# Designing a minibinder for a Pseudomonas DUS-like protein

The target is a DUS-like FMN-binding domain-containing protein from Pseudomonas, or possibly one domain of it.

Target sequence: MERILLEHLAALHVFYGDVMGVRIARKHVGWYLATLPGAREFRALFNRLEDTEAQCANVREFFSQGCKGPDNQNDKEVAA

Starting binder: NEVEDEDESAAARAALRRLFLAILERSKSDIQKDFKRFARRNGSESPEEVQRRIDRMFARLRASVERQFS

In silico complex, binder last:
């Protein structure tokens, strides 16, 4: 899933540009995340990202944790 | 429990492929709607040029799904 999602996300960024690409990606990436039972909090975080690089990096990080790491969300709130 | 991974099950792989293709189809349809309005506002892009760019984008994405789940 990660590879397809990242490719789709990058394509949206190229096609729409930085501003619209970020906004459009929230909906389209959300369709992928809706299929993942542990992604509810990540969806909320993803929808707050305002930068193309941040969107890509957070997707990679989410999948690097195996989709079962609620602790990384706590780390973001605490470690900031 | 190997069922949790579903990696060796052809049914699970086929279901994921169908899911991703359905998401791509929905995404393509949504973008086509946006570019009808967007082209109107920009006032110069031909509908055929916009459609060709959309088709090319999704042909690449679809090929990637086929590569991953074939």
């Amino acid at each position: 899933m990660e590879r397809i999602l990242l490719e789709h996300l990058a394509a949206l960024h190229v096609f729409y540009g930085d501003v619209m690409g970020v906004r459009i990606a929230r909906k389209h990436v959300g369709w992928y995340l809706a299929t993942l039972p542990g992604a509810r909090e990540f969806r909320a975080l993803f929808n707050r990202l305002e930068d193309t690089e941040a969107q890509c990096a957070n997707v990679r990080e989410f999948f690097s944790q195996g989709c079962k790491g609620p602790d990384n969300q706590n780390d973001k709130e605490v470690a900031a | 429990n190997e069922v949790e991974d579903e990696d060796e099950s052809a049914a699970a792989r086929a279901a994921l492929r169908r899911l991703f293709l359905a998401i791509l189809e929905r995404s393509k349809s949504d973008i086509q709607k946006d570019f009808k309005r967007f082209a109107r506002r920009n006032g110069s892009e031909s509908p055929e040029e916009v459609q060709r760019r959309i088709d090319r984008m999704f042909a690449r994405l679809r090929a990637s799904v086929e590569r991953q789940f074939s």

All structures and outcomes here are computational predictions about the interface, not measurements.

## The target's aromatic side chains

Design 1 combines I31V and Q68I. Binder Ile31 lies against target Phe15, Tyr16 and His28, and binder Gln68 against target Ile4. The predicted effect is neutral, so the starting binder remains the parent sequence. Both replacements keep these partners except His28, suggesting that this contact is dispensable.

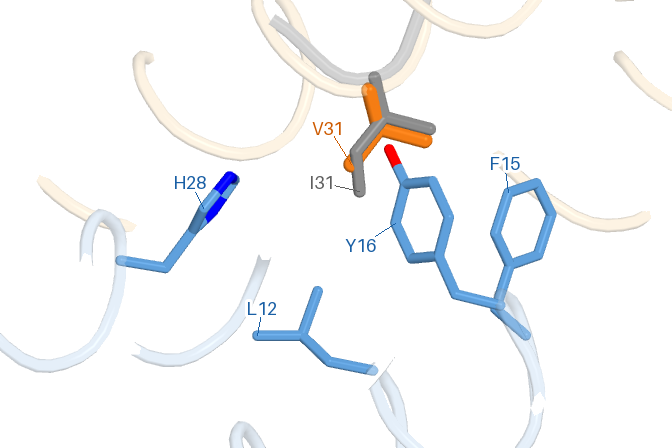
I31V, with the old side chain gray, the new one orange, and target Leu12, Phe15, Tyr16 and His28 blue. Throughout, dashed lines are the polar contacts of just the one model drawn; some don't hold up in repeat predictions, and the text doesn't count them.

Design 2 makes I23L, against target Trp31 and Tyr32, and I54V, against target Phe15. It performs like the parent sequence in silico. Both new side chains keep their partners, so these sites seem to tolerate modest changes in hydrophobic shape.

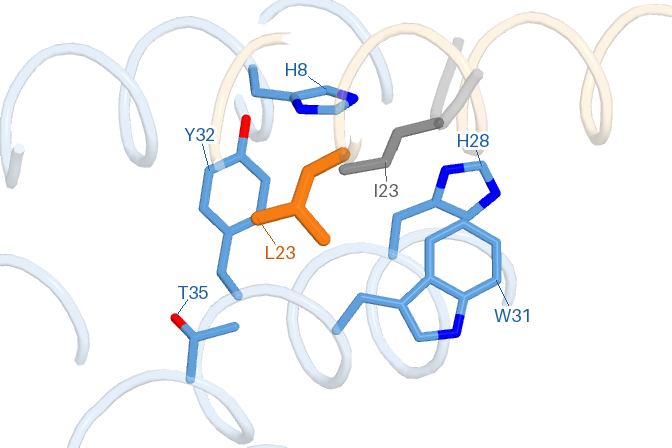
I23L beside target Trp31 and Tyr32.

In design 3, F35L replaces a ring touching target Phe15 and Tyr16, while R67V changes a residue without a steady partner. Predicted binding is about the same. Binder Leu35 reaches only Phe15, so the ring's contact with Tyr16 probably adds little.

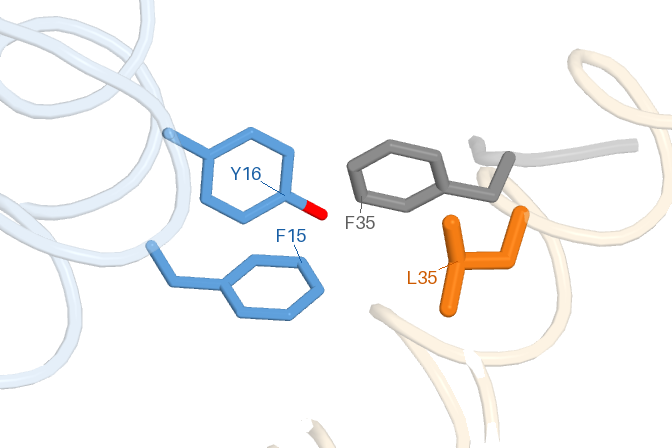
F35L with target Phe15 and Tyr16.

Design 4 carries I23V, R53Y and M57R. Binder Ile23 meets target Trp31 and Tyr32; binder Arg53 and Met57 share target Phe15, with the methionine also covering target Ala11 and Leu12. The design roughly ties in silico. The valine keeps both partners, the tyrosine adds target Val14, and the new arginine loses Leu12. Gains and losses may cancel.

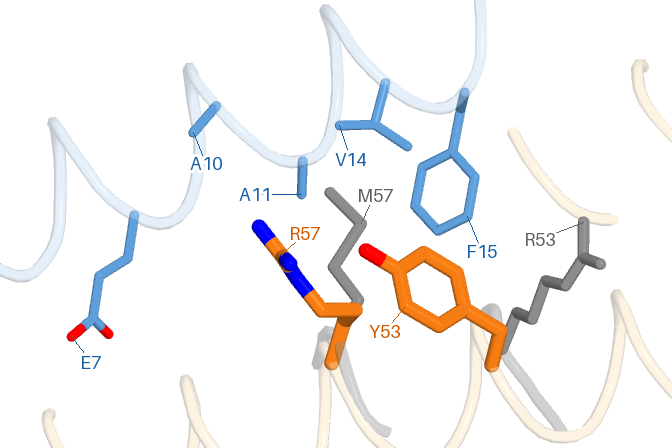
M57R and R53Y near target Ala11, Val14 and Phe15, with the old binder overlaid on the new pose.

## Around target His8 and His28

Design 5 introduces L24A, L61F and Q68N. Both binder leucines touch target His8, Leu61 also meets target Glu7, and the glutamine rests on target Ile4. It is predicted to bind far worse. The alanine has no steady contact, the phenylalanine retains only His8, and the asparagine stays on Ile4. Poorer packing around His8 is a plausible cause.

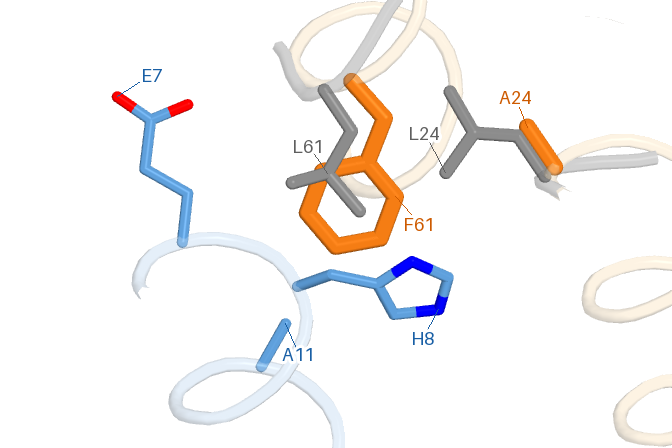
L61F and L24A near target Glu7 and His8, with the old binder overlaid on the new pose.

Design 6 combines D30E, F35W and R53L. Binder Asp30 forms a salt bridge with target Lys27 and a hydrogen bond with target His28; the other two residues border target Phe15. The predicted effect is neutral. Glutamate keeps the bridge but trades His28 for target Trp31, while tryptophan and leucine largely leave the interface. The lost contacts appear nonessential.

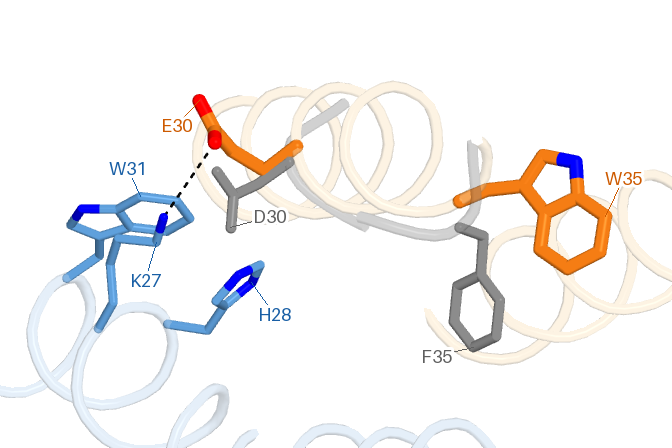
D30E and F35W with target Lys27, His28 and Trp31, the old binder overlaid on the new pose.

In design 7, D34Y replaces a hydrogen-bond partner of target Tyr16, L61F alters the leucine on target Glu7 and His8, and F69H changes a ring grazing target Ile4. It greatly underperforms in silico. No reliable pose emerges, so contacts cannot explain the result, though L61F is shared with design 5.

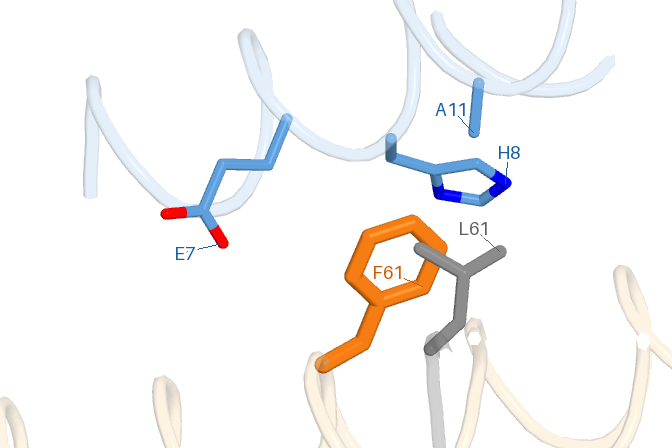
L61F beside target Glu7, His8 and Ala11.

Design 8 makes D30Q at target Lys27 and His28, L61H at target Glu7 and His8, and V65W at target Ile4. The predicted effect is strongly negative, and the binder cannot be placed with confidence. Rings may fit poorly along this face of its second helix, although no substitution is tested alone.

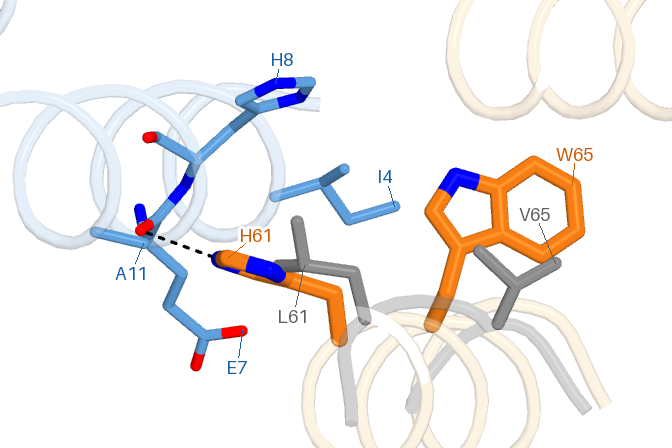
L61H and V65W along target Ile4, Glu7 and His8.

## The target's N-terminus and histidine pair

Design 9 pairs F20L with Q68L. Binder Phe20 sits among target Met1, Ile4 and Tyr32, and binder Gln68 also touches Ile4. The design is predicted to bind better and becomes the parent sequence. Binder Leu20 keeps the same partners, while Leu68 only brushes Ile4. The contacts do not explain the gain, though leucine's preference for helices may contribute.

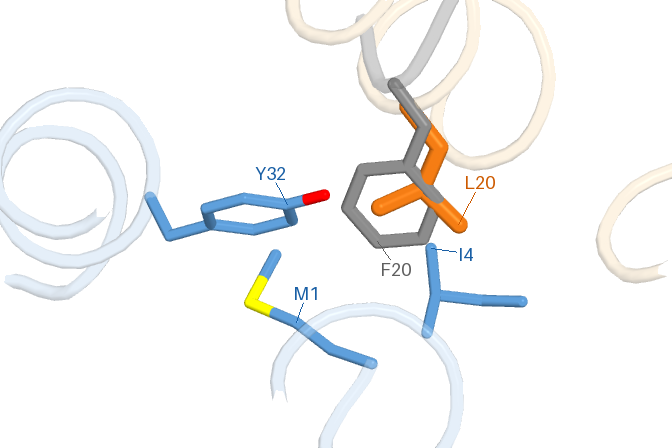
F20L among target Met1, Ile4 and Tyr32.

Design 10 adds S27N and L68F. Binder Ser27 hydrogen-bonds to target His8 and His28 and touches target Trp31; binder Leu68 grazes target Ile4. Predicted binding is far worse, with no dependable pose. Asparagine may be too large to reproduce the small hydroxyl's link between the histidines.

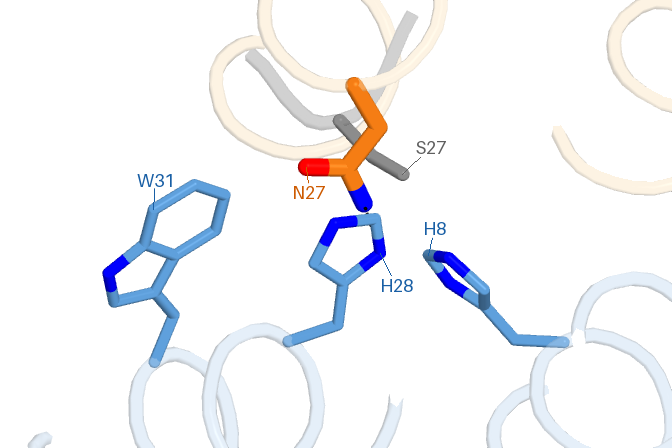
S27N with target His8, His28 and Trp31.

Design 11 changes the same serine with S27K, alongside I23S at target Trp31 and Tyr32 and I54V at target Phe15. It underperforms heavily in silico, and its placement is uncertain. Since design 2 tolerates I54V, the likelier causes are a long lysine between the histidines or lost hydrophobic cover at binder position 23.

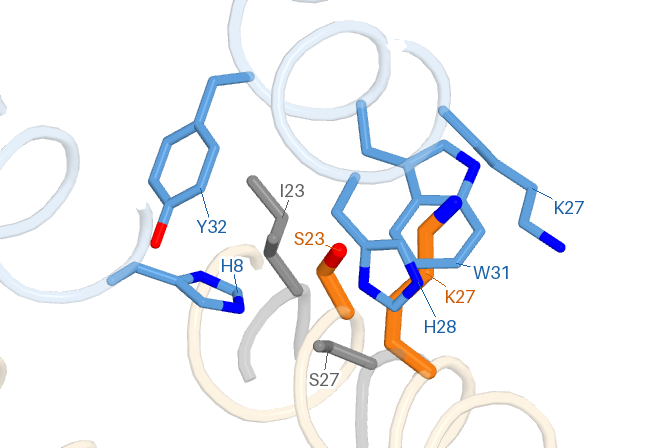
S27K and I23S near target His8, His28 and Trp31, with the variant overlaid on the earlier pose.

Design 12 introduces N1S, A12R and L16M. Binder Asn1 and Ala12 have no steady partners, and binder Leu16 just reaches target Met1. The predicted effect is positive, and all three substitutions carry forward. Binder Met16 now rests against Met1 while the other two stay clear of the target. Methionine's longer reach is a likely, though unisolated, explanation.

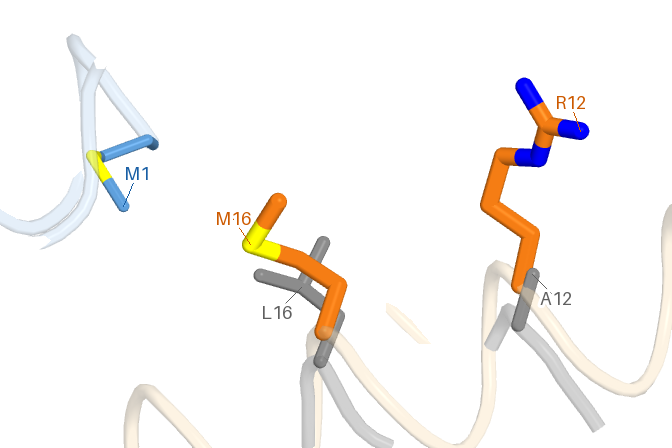
L16M and A12R with target Met1.

## Target Tyr16, Lys27 and Trp31

Design 13 carries D30W, D34W and R53Y. Binder Asp30 bonds with target Lys27 and His28, binder Asp34 bonds with target Tyr16, and binder Arg53 leans on target Phe15. It is predicted to bind far worse. All three rings touch the old partners, and binder Trp30 adds target Ile24, but the salt bridge and hydrogen bonds vanish. Bulk seems a poor replacement for these polar interactions.

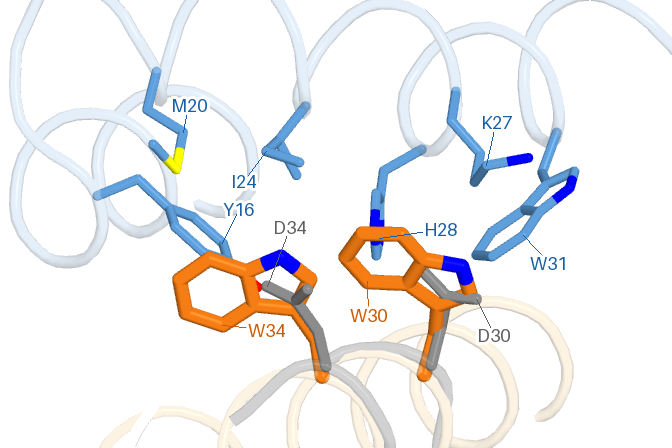
D30W and D34W near target Tyr16, Ile24, Lys27 and His28.

Design 14 makes R26L, D34V and L68D, at residues contacting target Trp31, Tyr16 and Ile4, respectively. It underperforms the parent sequence in silico. The leucine stays on Trp31, the valine hardly reaches Tyr16, and binder Asp68 exchanges Ile4 for a salt bridge with target Arg3. That bridge apparently cannot offset the lost hydrogen bond and packing.

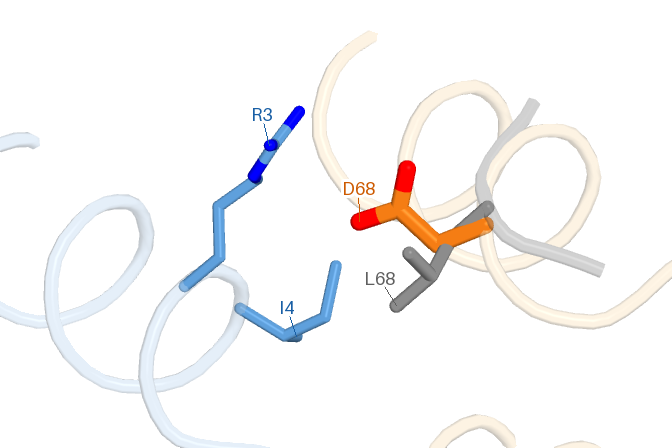
L68D beside target Arg3 and Ile4.

Design 15 combines R26N, at target Trp31, with I31F and F35K, both at target Phe15 and Tyr16. Predicted binding hardly changes. The asparagine keeps Trp31 and the lysine disengages, but binder Phe31 adds target Leu12, and binder Phe38 settles onto Phe15 and Tyr16, perhaps compensating.

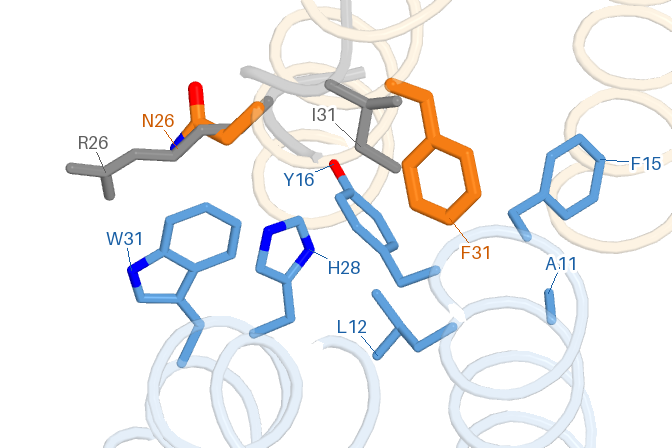
I31F and R26N with target Leu12, Phe15, Tyr16 and Trp31.

Design 16 introduces D30S, I31V and F69Y. Binder Asp30 engages target Lys27, His28 and Trp31, binder Ile31 touches target Phe15, Tyr16 and His28, and binder Phe69 lacks a steady partner. The design outperforms the parent sequence in silico and replaces it. The serine hydrogen-bonds to Lys27, the valine releases His28, and the tyrosine hydrogen-bonds to the backbone of target Met1. Given the neutral result with I31V in design 1, the new hydroxyl groups are the likelier contributors.

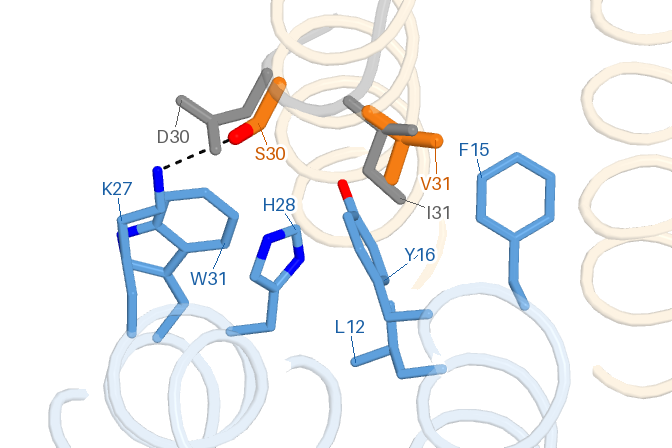
I31V and D30S near target Phe15, Tyr16, Lys27 and His28.

## Around target Met1 and Tyr32

In design 17, M16S shortens the side chain on target Met1, and I54P replaces one on target Phe15. The predicted effect is negative. The serine loses Met1; the proline still touches Phe15 but cannot donate a backbone hydrogen bond and may strain the binder's second helix. Either could be responsible.

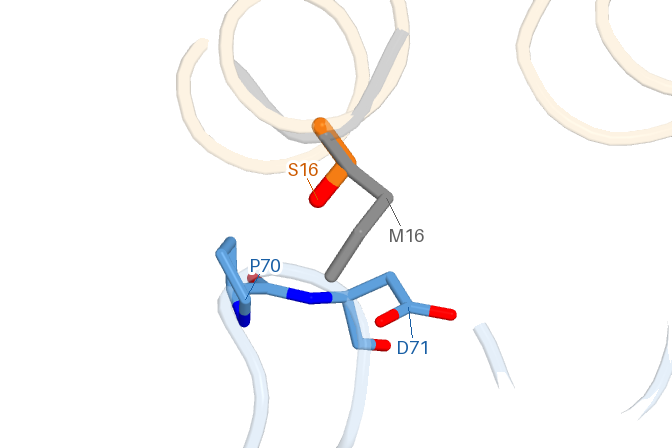
M16S with target Pro70 and Asp71, the old binder overlaid on the new pose.

Design 18 makes L19I at target Thr35, R26L at target Trp31, and S27E between target His8 and His28. It is predicted to bind far worse. The glutamate hydrogen-bonds to both histidines and target Tyr32, and the leucine keeps Trp31, but the isoleucine only skims Thr35. Binder Met16, Leu20 and Ile23 also lose target Met1, Ile4 and Tyr32, respectively. Accommodating glutamate may displace the binder's first helix.

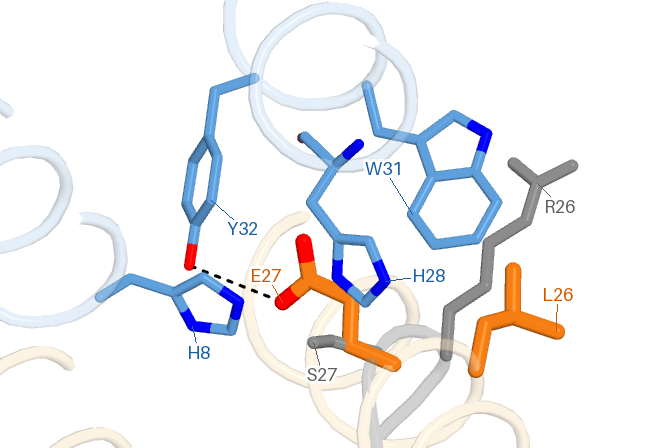
S27E and R26L among target His8, His28, Trp31 and Tyr32.

## What the target wants from a binder

Design 16 is the best overall, with a confidently modelled interface and far better predicted binding than the start. It carries N1S, A12R, L16M, F20L, D30S, I31V, Q68L and F69Y.

Final binder: SEVEDEDESAARRAAMRRLLLAILERSKSSVQKDFKRFARRNGSESPEEVQRRIDRMFARLRASVERLYS

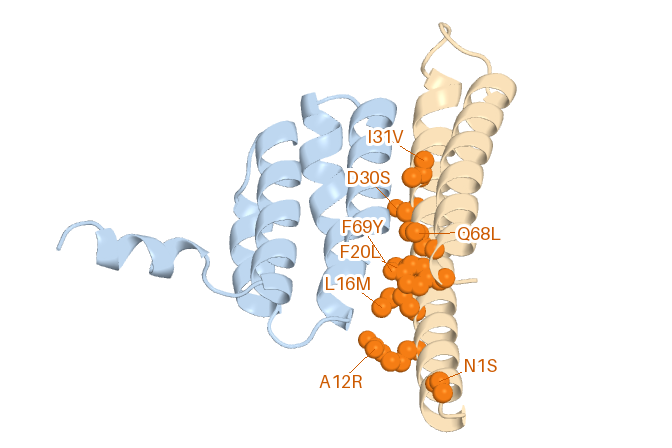
The final complex, with the target pale blue, the binder pale orange and substituted side chains as orange spheres.

The predictions favor two helices with hydrophobic side chains surrounding a few compact polar ones. Binder Met16, Leu19, Leu20 and Ile23 cover target Met1, Ile4, Trp31, Tyr32 and Thr35. Binder Leu24 and Leu61 flank target His8, binder Val65 and Leu68 meet target Ile4, and binder Val31, Ile54 and Met57 surround target Phe15, a comparatively tolerant patch.

Among polar groups, they favor binder Ser27 between target His8 and His28, binder Asp34 at target Tyr16, and serine or an acid at binder position 30 for target Lys27. Binder Tyr69 may help through its bond to the target backbone.

Although substitutions are only tested in combination, the predictions argue against larger residues at binder position 27, rings at 61, hydrophobic or aromatic replacements at 34, proline within a helix, and cutting positions 16, 23 or 24 down to serine or alanine. They favor new contacts that leave the surrounding packing intact.